# Fitting a minibinder to a RelE/ParE family toxin

An aromatic tyrosine sits among aliphatic and charged residues on the mostly helical site examined here. The target is a type II toxin-antitoxin system RelE/ParE family toxin from Lachnospiraceae, and the binder is a 66-residue minibinder. Every structure and change in binding described here is computed, not measured.

Target sequence: MDNFEVKLSRESIYDIADISEYIELRFGFERAEQFDDEIQDVLSELSWKFKHNRGTGIYYRGKLILKKVFKPSIIFYFVDDIEKKIYVVRVLRHERDWQKILRETTSYTFD

Starting binder: EEDEEELRREFKLELRASMLQYEYNEDPEAEERLEELFKLFKSDPFREYVKKRWKKFAEERKKKKQ

In silico complex, binder last:
Amino acid sequence: MDNFEVKLSRESIYDIADISEYIELRFGFERAEQFDDEIQDVLSELSWKFKHNRGTGIYYRGKLILKKVFKPSIIFYFVDDIEKKIYVVRVLRHERDWQKILRETTSYTFD
Amino acid sequence: EEDEEELRREFKLELRASMLQYEYNEDPEAEERLEELFKLFKSDPFREYVKKRWKKFAEERKKKKQ
Repeated sequence: MDNFEVKLSRESIYDIADISEYIELRFGFERAEQFDDEIQDVLSELSWKFKHNRGTGIYYRGKLILKKVFKPSIIFYFVDDIEKKIYVVRVLRHERDWQKILRETTSYTFD
Repeated sequence: EEDEEELRREFKLELRASMLQYEYNEDPEAEERLEELFKLFKSDPFREYVKKRWKKFAEERKKKKQ
């Protein structure tokens, strides 16, 4: 019943911002604002509903990266049970080669 | 025209990123940056965008005071 604190890497922050900008360019400001609200809701849900999402088979510094589907994107995160924190590492469109991206990333910026 | 549009894009991107940093990472630099970004605009061609973002920022600030 604990809400874990959600932290976003700098990389994931710009992933989200880039998606929102793309939506605004293609579909207008109001659709981008709807996306901004939807991602906020999904991340809030993740704070308490993070245990049953599938693993990616990829590890970051010993922690399994999990994925939460948020169509057409996927939210990638890992959990620190000791600190009760959820670290979102990337938010990537599902058609991207996210497996290669995750495997090749050596560090994420959390500050 | 081209430079102005690019400047608006960069401002919007920075505002979006700063809001996320403020909301999820409790970074005092993000709050200061947001206040600076909002102060830069008075009467402006995308005033409605700035007003909507200010409203959301004000709501988040209230939640964090609780």

Each trial mutates the incumbent, the best design so far, and is compared with it. Mutations always refer to binder residues.

## 1. Asn25→Tyr and Phe46→Leu

Asn25 lies in helix 1 and Phe46 in helix 3. The starting design cannot be placed reliably, so their contacts are unknown. Do Asn25→Tyr and Phe46→Leu make a better binder?

Yes, the prediction is better, and this becomes the incumbent. Tyr25 rests against the target's Leu8, Gln40 and Leu43 and hydrogen-bonds to Gln40, while Leu46 makes no lasting contact. A ring with a hydroxyl plausibly suits this partly hydrophobic patch, though neither mutation is tested alone.

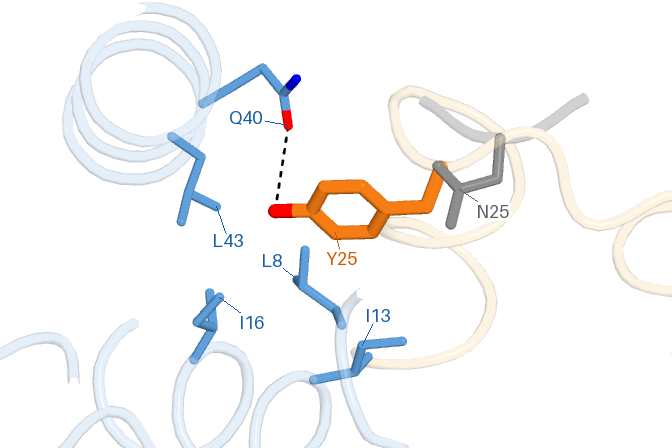
Asn25→Tyr near target Leu8, Gln40 and Leu43, with the old side chain (overlaid on the new pose) gray, the new one orange and target residues blue. Only one of the repeated predictions is pictured each time, with dashes for its possible hydrogen bonds; only those that persist from model to model count as bonds in the text.

## 2. Glu23→Gln

Glu23, in helix 1, sits close to the target's similarly charged Asp37. How does Glu23→Gln compare with the incumbent in affinity?

It is predicted to fall short, and no dependable pose remains. Removing a like charge would ordinarily help, so the contacts do not explain this.

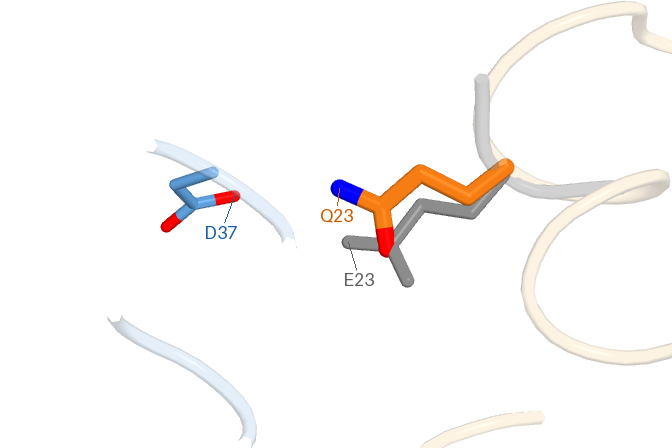
Glu23→Gln overlaid on the earlier pose, near target Asp37.

## 3. Glu23→Asp

Glu23→Asp shortens the same side chain near the target's Asp37 but keeps its charge. True or false: this favors binding?

False; it is expected to disfavor binding. The pose again becomes uncertain, with no clear cause in the contacts.

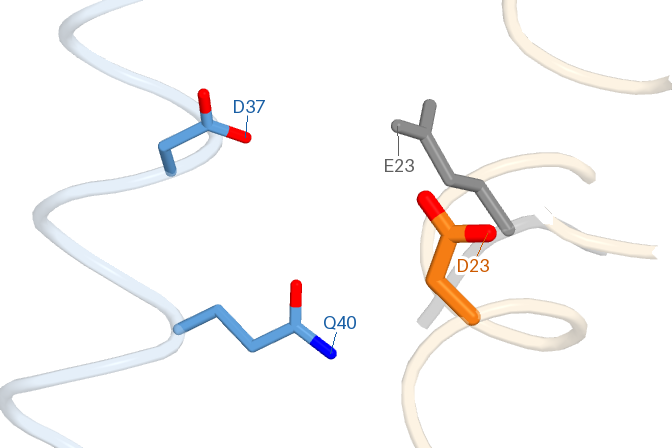
Glu23→Asp with target Asp37 and Gln40.

## 4. Glu14→Leu and Arg16→Gln

In helix 1, Glu14 grazes the target's Tyr14. Arg16 lies against the target's Ala17, Ser20 and Glu21, hydrogen-bonds to Ser20 and forms salt bridges with Glu21 and Glu24. Were the binder to carry Glu14→Leu and Arg16→Gln, how would it fare?

Far worse, by prediction, and without a reliable placement. Neutral glutamine cannot form salt bridges, a likely cost, although the leucine may contribute.

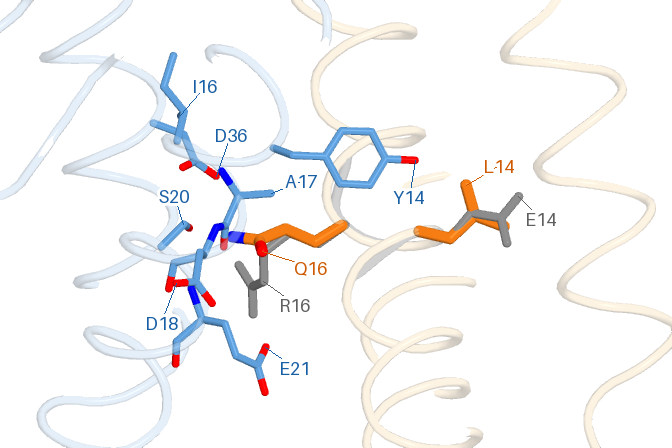
Glu14→Leu and Arg16→Gln overlaid on the earlier pose, near target Tyr14, Ser20 and Glu21.

## 5. Glu14→Asp and Ala17→Phe

The binder's Ala17, in helix 1, packs against the target's Tyr14, which Glu14 only brushes. Suppose we swap in Glu14→Asp and Ala17→Phe: is that an upgrade?

It is more of a wash in the model, so the incumbent stays. Asp14 has no stable partner, while Phe17 covers the target's Arg10, Ile13 and Tyr14. The pose shifts: binder Lys12 trades target Glu21 for Glu24, binder Leu20 and Tyr24 gain packing, and binder Leu13 leaves target Tyr14 and Asp18. Gains and losses may cancel.

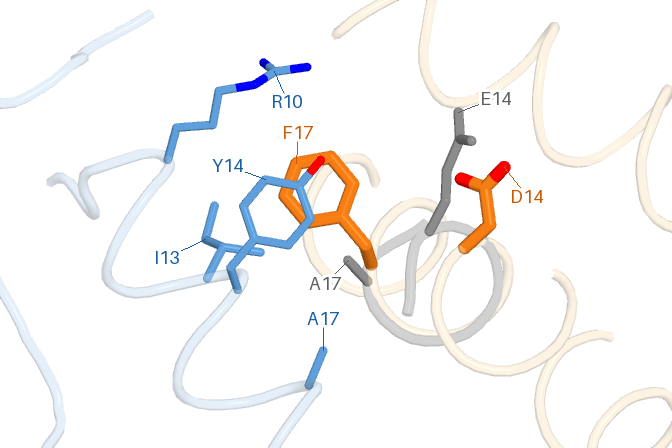
Ala17→Phe and Glu14→Asp with target Arg10, Ile13 and Tyr14.

## 6. Arg16→Glu and Gln21→Val

Arg16 pairs with the target's Glu21 and Glu24, and the binder's Gln21, further along helix 1, leans on the target's Ile13. With Arg16→Glu and Gln21→Val, does binding go down?

Yes, predicted binding drops steeply and the pose is unresolved. An acid facing target acids probably turns attraction into repulsion, but the valine's share is unknown.

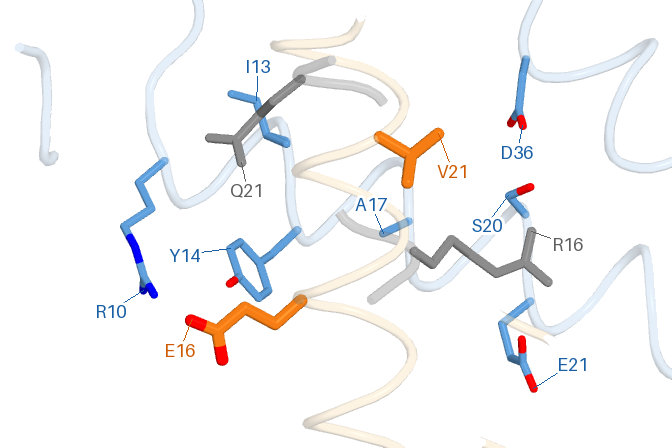
Arg16→Glu and Gln21→Val overlaid on the earlier pose, near target Ile13, Ser20 and Glu21.

## 7. Tyr49→Asn

Tyr49, in helix 3, touches and hydrogen-bonds to the target's Glu21. Does Tyr49→Asn give a better binder?

No, it is modelled as a poorer one, with no trustworthy pose. Asparagine can hydrogen-bond but may be too short to reach the target.

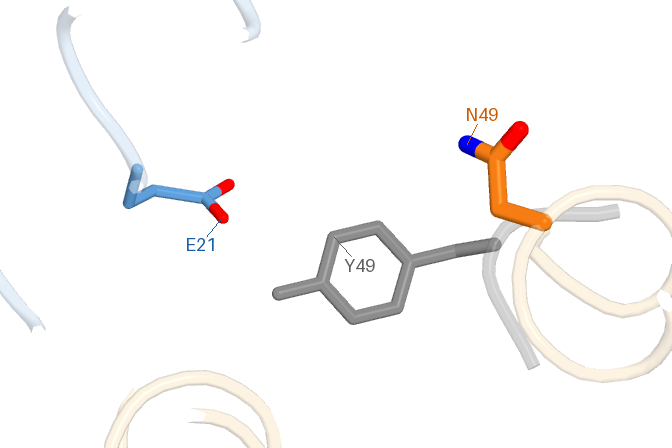
Tyr49→Asn overlaid on the earlier pose, near target Glu21.

## 8. Arg16→Leu and Leu20→Ala

One helical turn from Arg16 and its salt bridges, Leu20 nestles against the target's Ile16, Ala17 and Asp36. How does a variant with Arg16→Leu and Leu20→Ala compare in affinity?

It is computed to fall far short and cannot be placed with confidence. Lost charge pairing and reduced hydrophobic bulk could both be responsible.

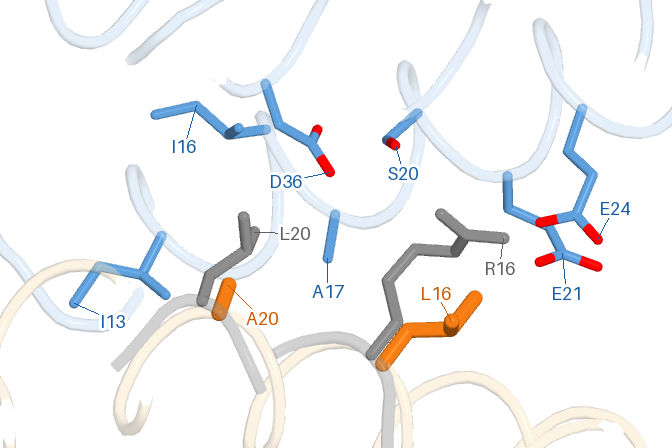
Arg16→Leu and Leu20→Ala overlaid on the earlier pose, near target Ile16, Ala17, Glu21 and Glu24.

## 9. Arg16→Glu and Leu20→Phe

Arg16→Glu reverses the charge facing the target's Glu21 and Glu24, and Leu20→Phe enlarges the side chain against the target's Ile16. True or false: together they favor binding?

False; they are predicted to disfavor it strongly, leaving no settled pose. Charge repulsion is a plausible cause, so this says little about phenylalanine itself.

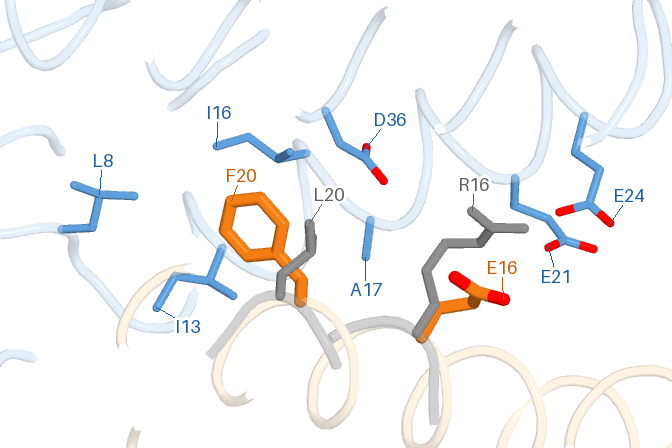
Arg16→Glu and Leu20→Phe overlaid on the earlier pose, near target Ile16, Glu21 and Glu24.

## 10. Arg16→Tyr and Tyr25→Leu

Arg16 engages the target's Ser20, Glu21 and Glu24, while Tyr25 contacts the target's Leu8, Gln40 and Leu43. How would a binder carrying Arg16→Tyr and Tyr25→Leu fare?

It is expected to fare far worse, and its placement is doubtful. Tyrosine lacks arginine's charge and leucine lacks a hydrogen-bonding side chain; either loss may matter.

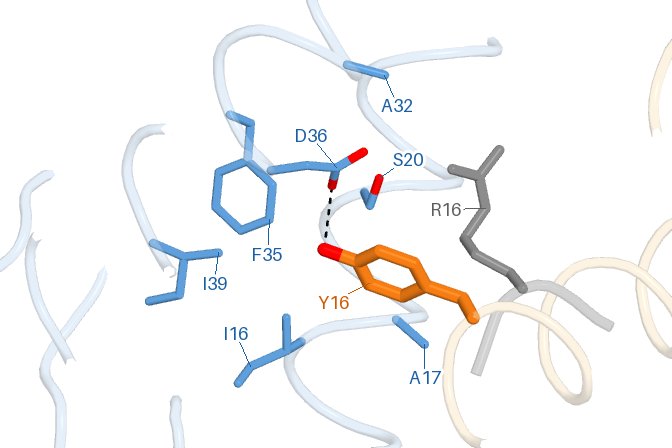
Arg16→Tyr with target Ile16, Ala17, Ser20 and Asp36.

## 11. Arg16→Asn and Leu20→Glu

Suppose Arg16→Asn replaces the partner of the target's Glu21 and Glu24, and Leu20→Glu replaces the residue against the target's Ile16, Ala17 and Asp36. Is that an upgrade?

No, it is a large predicted downgrade, with no convincing pose. Position 16 loses reach and charge, and the new acid probably suits neither hydrophobic neighbors nor the target's Asp36.

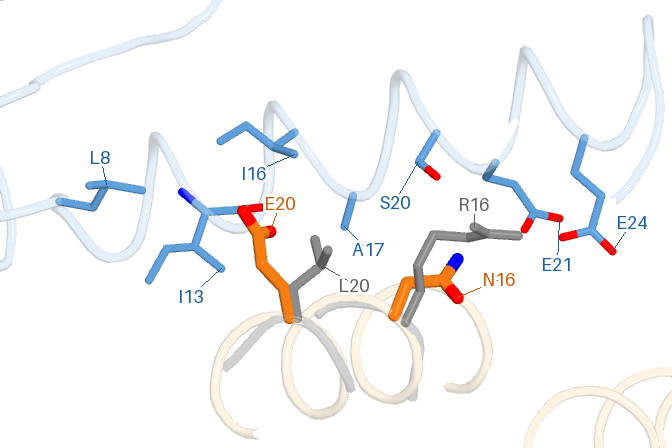
Arg16→Asn and Leu20→Glu overlaid on the earlier pose, near target Ile16, Glu21 and Glu24.

## 12. Lys56→Glu and Lys63→Arg

In helix 3, Lys56 lies against the target's Glu33 in a salt bridge, and Lys63 has no regular contact. With Lys56→Glu and Lys63→Arg, does binding go down?

Yes, computed binding falls sharply and the pose becomes unreliable. The charge reversal facing the target's Glu33 is the likelier cause, though it is not isolated.

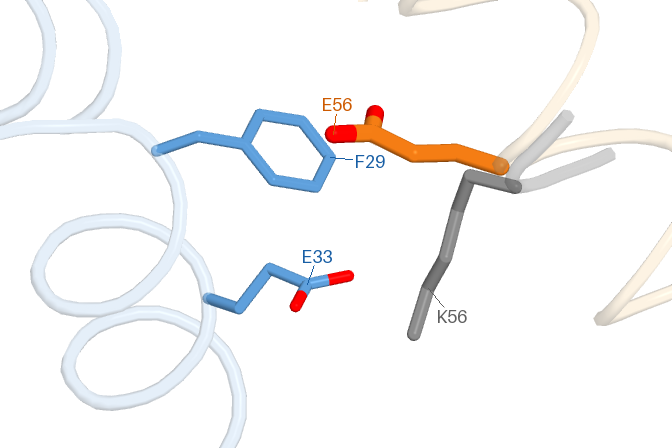
Lys56→Glu overlaid on the earlier pose, near target Phe29 and Glu33.

## 13. Tyr25→Arg and Tyr49→Lys

Tyr25 sits against the target's Leu8, Gln40 and Leu43, and Tyr49 hydrogen-bonds to the target's Glu21. Do Tyr25→Arg and Tyr49→Lys make a better binder?

Yes, the model prefers this variant, which becomes the incumbent. Arg25 packs against the target's terminal Phe110 and Asp111 and hydrogen-bonds to their backbone. Lys49 lies along the target's Phe29, Glu33 and Asp36, forming a salt bridge with Asp36.

The pose shifts too. Binder Lys12 switches from target Glu21 to Glu24, binder Glu14 settles against target Tyr14, and binder Leu20 leaves target Ala17 and Asp36 for Ile13. Long, positive side chains probably suit this acidic surface, but the credit cannot be divided.

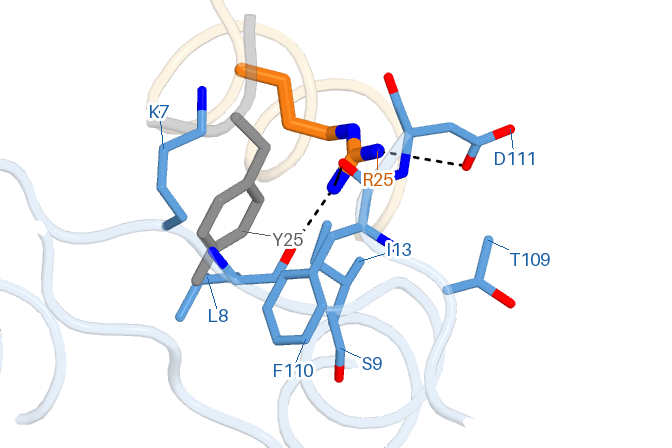
Tyr25→Arg near target Leu8, Phe110 and Asp111, with the old binder overlaid on the new pose.

## 14. Lys12→Leu

Lys12, in helix 1, now forms a salt bridge with the target's Glu24. How does Lys12→Leu compare with the incumbent in affinity?

It falls far short in the prediction and has no firm pose. As the only mutation here, it suggests that this position needs its positive charge.

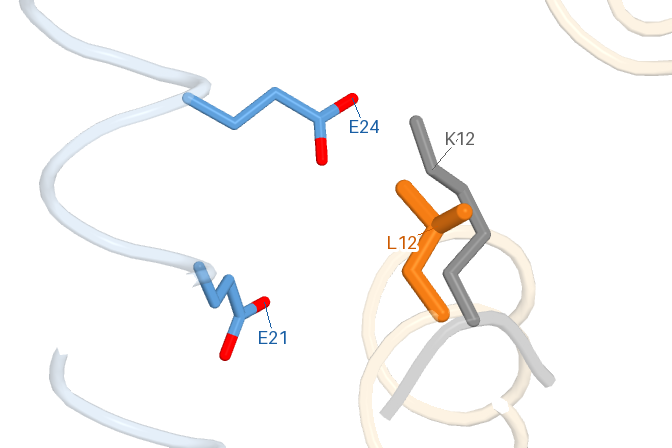
Lys12→Leu with target Glu21 and Glu24.

## 15. Leu13→Ile

Leu13, in helix 1, touches the target's Tyr14, Ala17 and Asp18. True or false: Leu13→Ile favors binding?

True, as modelled, and the mutation is kept. The new isoleucine packs against the target's Tyr14 and Glu21, and binder Lys12 also gains packing with Glu21. Branching nearer the backbone may give a better local fit.

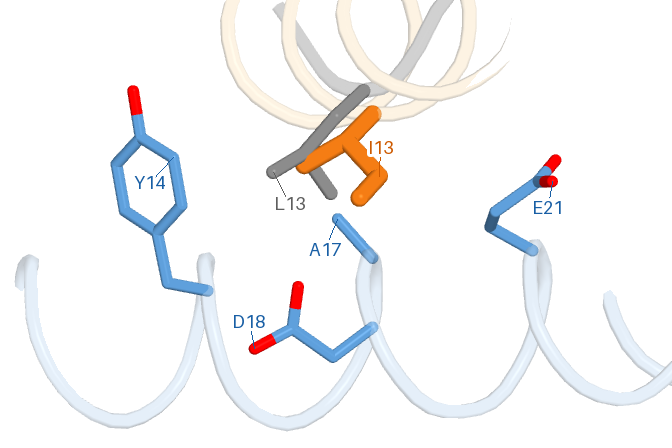
Leu13→Ile with target Tyr14, Ala17, Asp18 and Glu21.

## 16. Met19→Leu and Glu23→Gln

In helix 1, Met19 has no persistent target contact, and Glu23 now just skims the target's Gln40. Were the binder to carry Met19→Leu and Glu23→Gln, how would it fare?

Better, by prediction, and both mutations carry forward. Leu19 also lacks a steady partner, while Gln23 hydrogen-bonds to the target's Gln40 and binder Arg53 loses its hold on that residue. Glu23→Gln alone ranked worse in trial 2, so any benefit presumably depends on the changed pose or the accompanying mutations.

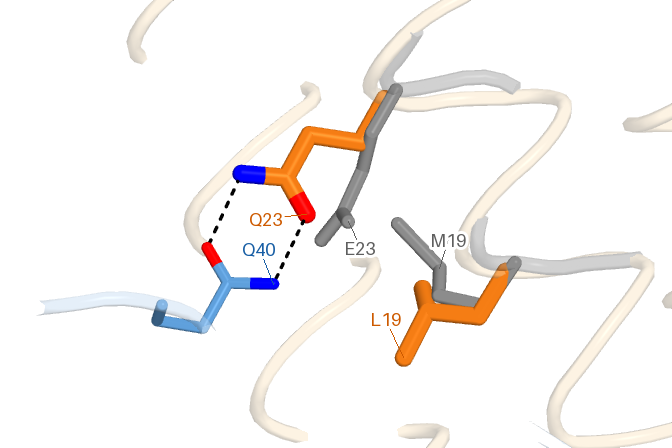
Glu23→Gln and Met19→Leu with target Gln40.

## 17. Leu34→Met

Leu34, in helix 2, makes no consistent contact with the target. Suppose we swap in Leu34→Met: is that an upgrade?

Yes, it is a predicted upgrade and is kept. Met34 makes no consistent contact either, though binder Arg25 gains packing against the target's Leu8. Any effect is probably indirect, and the contacts leave it largely unexplained.

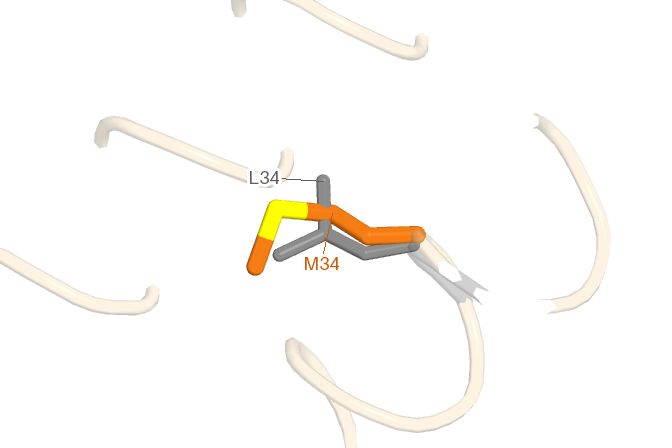
Leu34→Met, with no target residue close enough to be drawn.

## What this target wants from a binder

The design from trial 17 is the best overall, predicted to bind far better than the start and with a confidently modelled interface. It carries Leu13→Ile, Met19→Leu, Glu23→Gln, Asn25→Arg, Leu34→Met, Phe46→Leu and Tyr49→Lys.

Final binder: EEDEEELRREFKIELRASLLQYQYREDPEAEERMEELFKLFKSDPLREKVKKRWKKFAEERKKKKQ

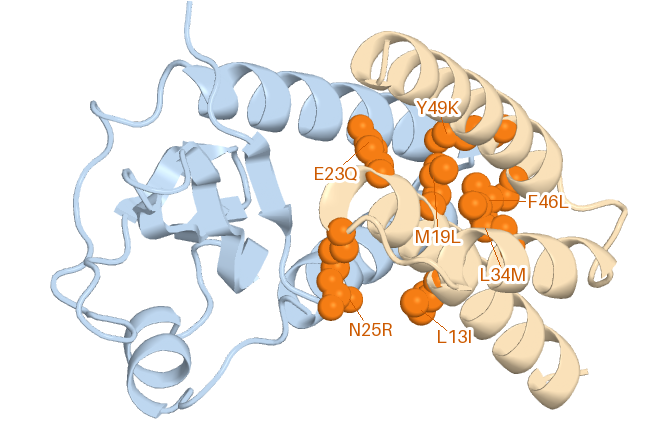
The whole final complex, with the target pale blue, the binder pale orange and side chains that differ from the start as orange spheres.

The predictions favor long, positive side chains facing the target's acids. In binder helix 1, Arg9 pairs with target Glu21, Lys12 with Glu24, and Arg16 with Glu24 and Asp36, besides hydrogen-bonding to Ser20. In helix 3, Lys49 pairs with target Asp36 and Arg53 with Asp37.

They also favor hydrophobic packing beside those charges. Binder Ile13 and Ala17 meet target Tyr14, Leu20 meets target Ile13 and Ile16, and Pro45 and Leu46 meet target Phe29. Binder Tyr24 covers target Val6, Leu8 and Leu43, while Arg25 ends up against target Leu8 and Ile13. Among the polar contacts, binder Glu14 hydrogen-bonds to target Tyr14, and binder Gln23 and Tyr24 to target Gln40.

The predictions argue against removing the charge at binder position 12, shortening position 49 to asparagine, or placing acids opposite the target's acids. They also argue against replacing Arg16: every such variant ranks far worse, although each carries a second mutation.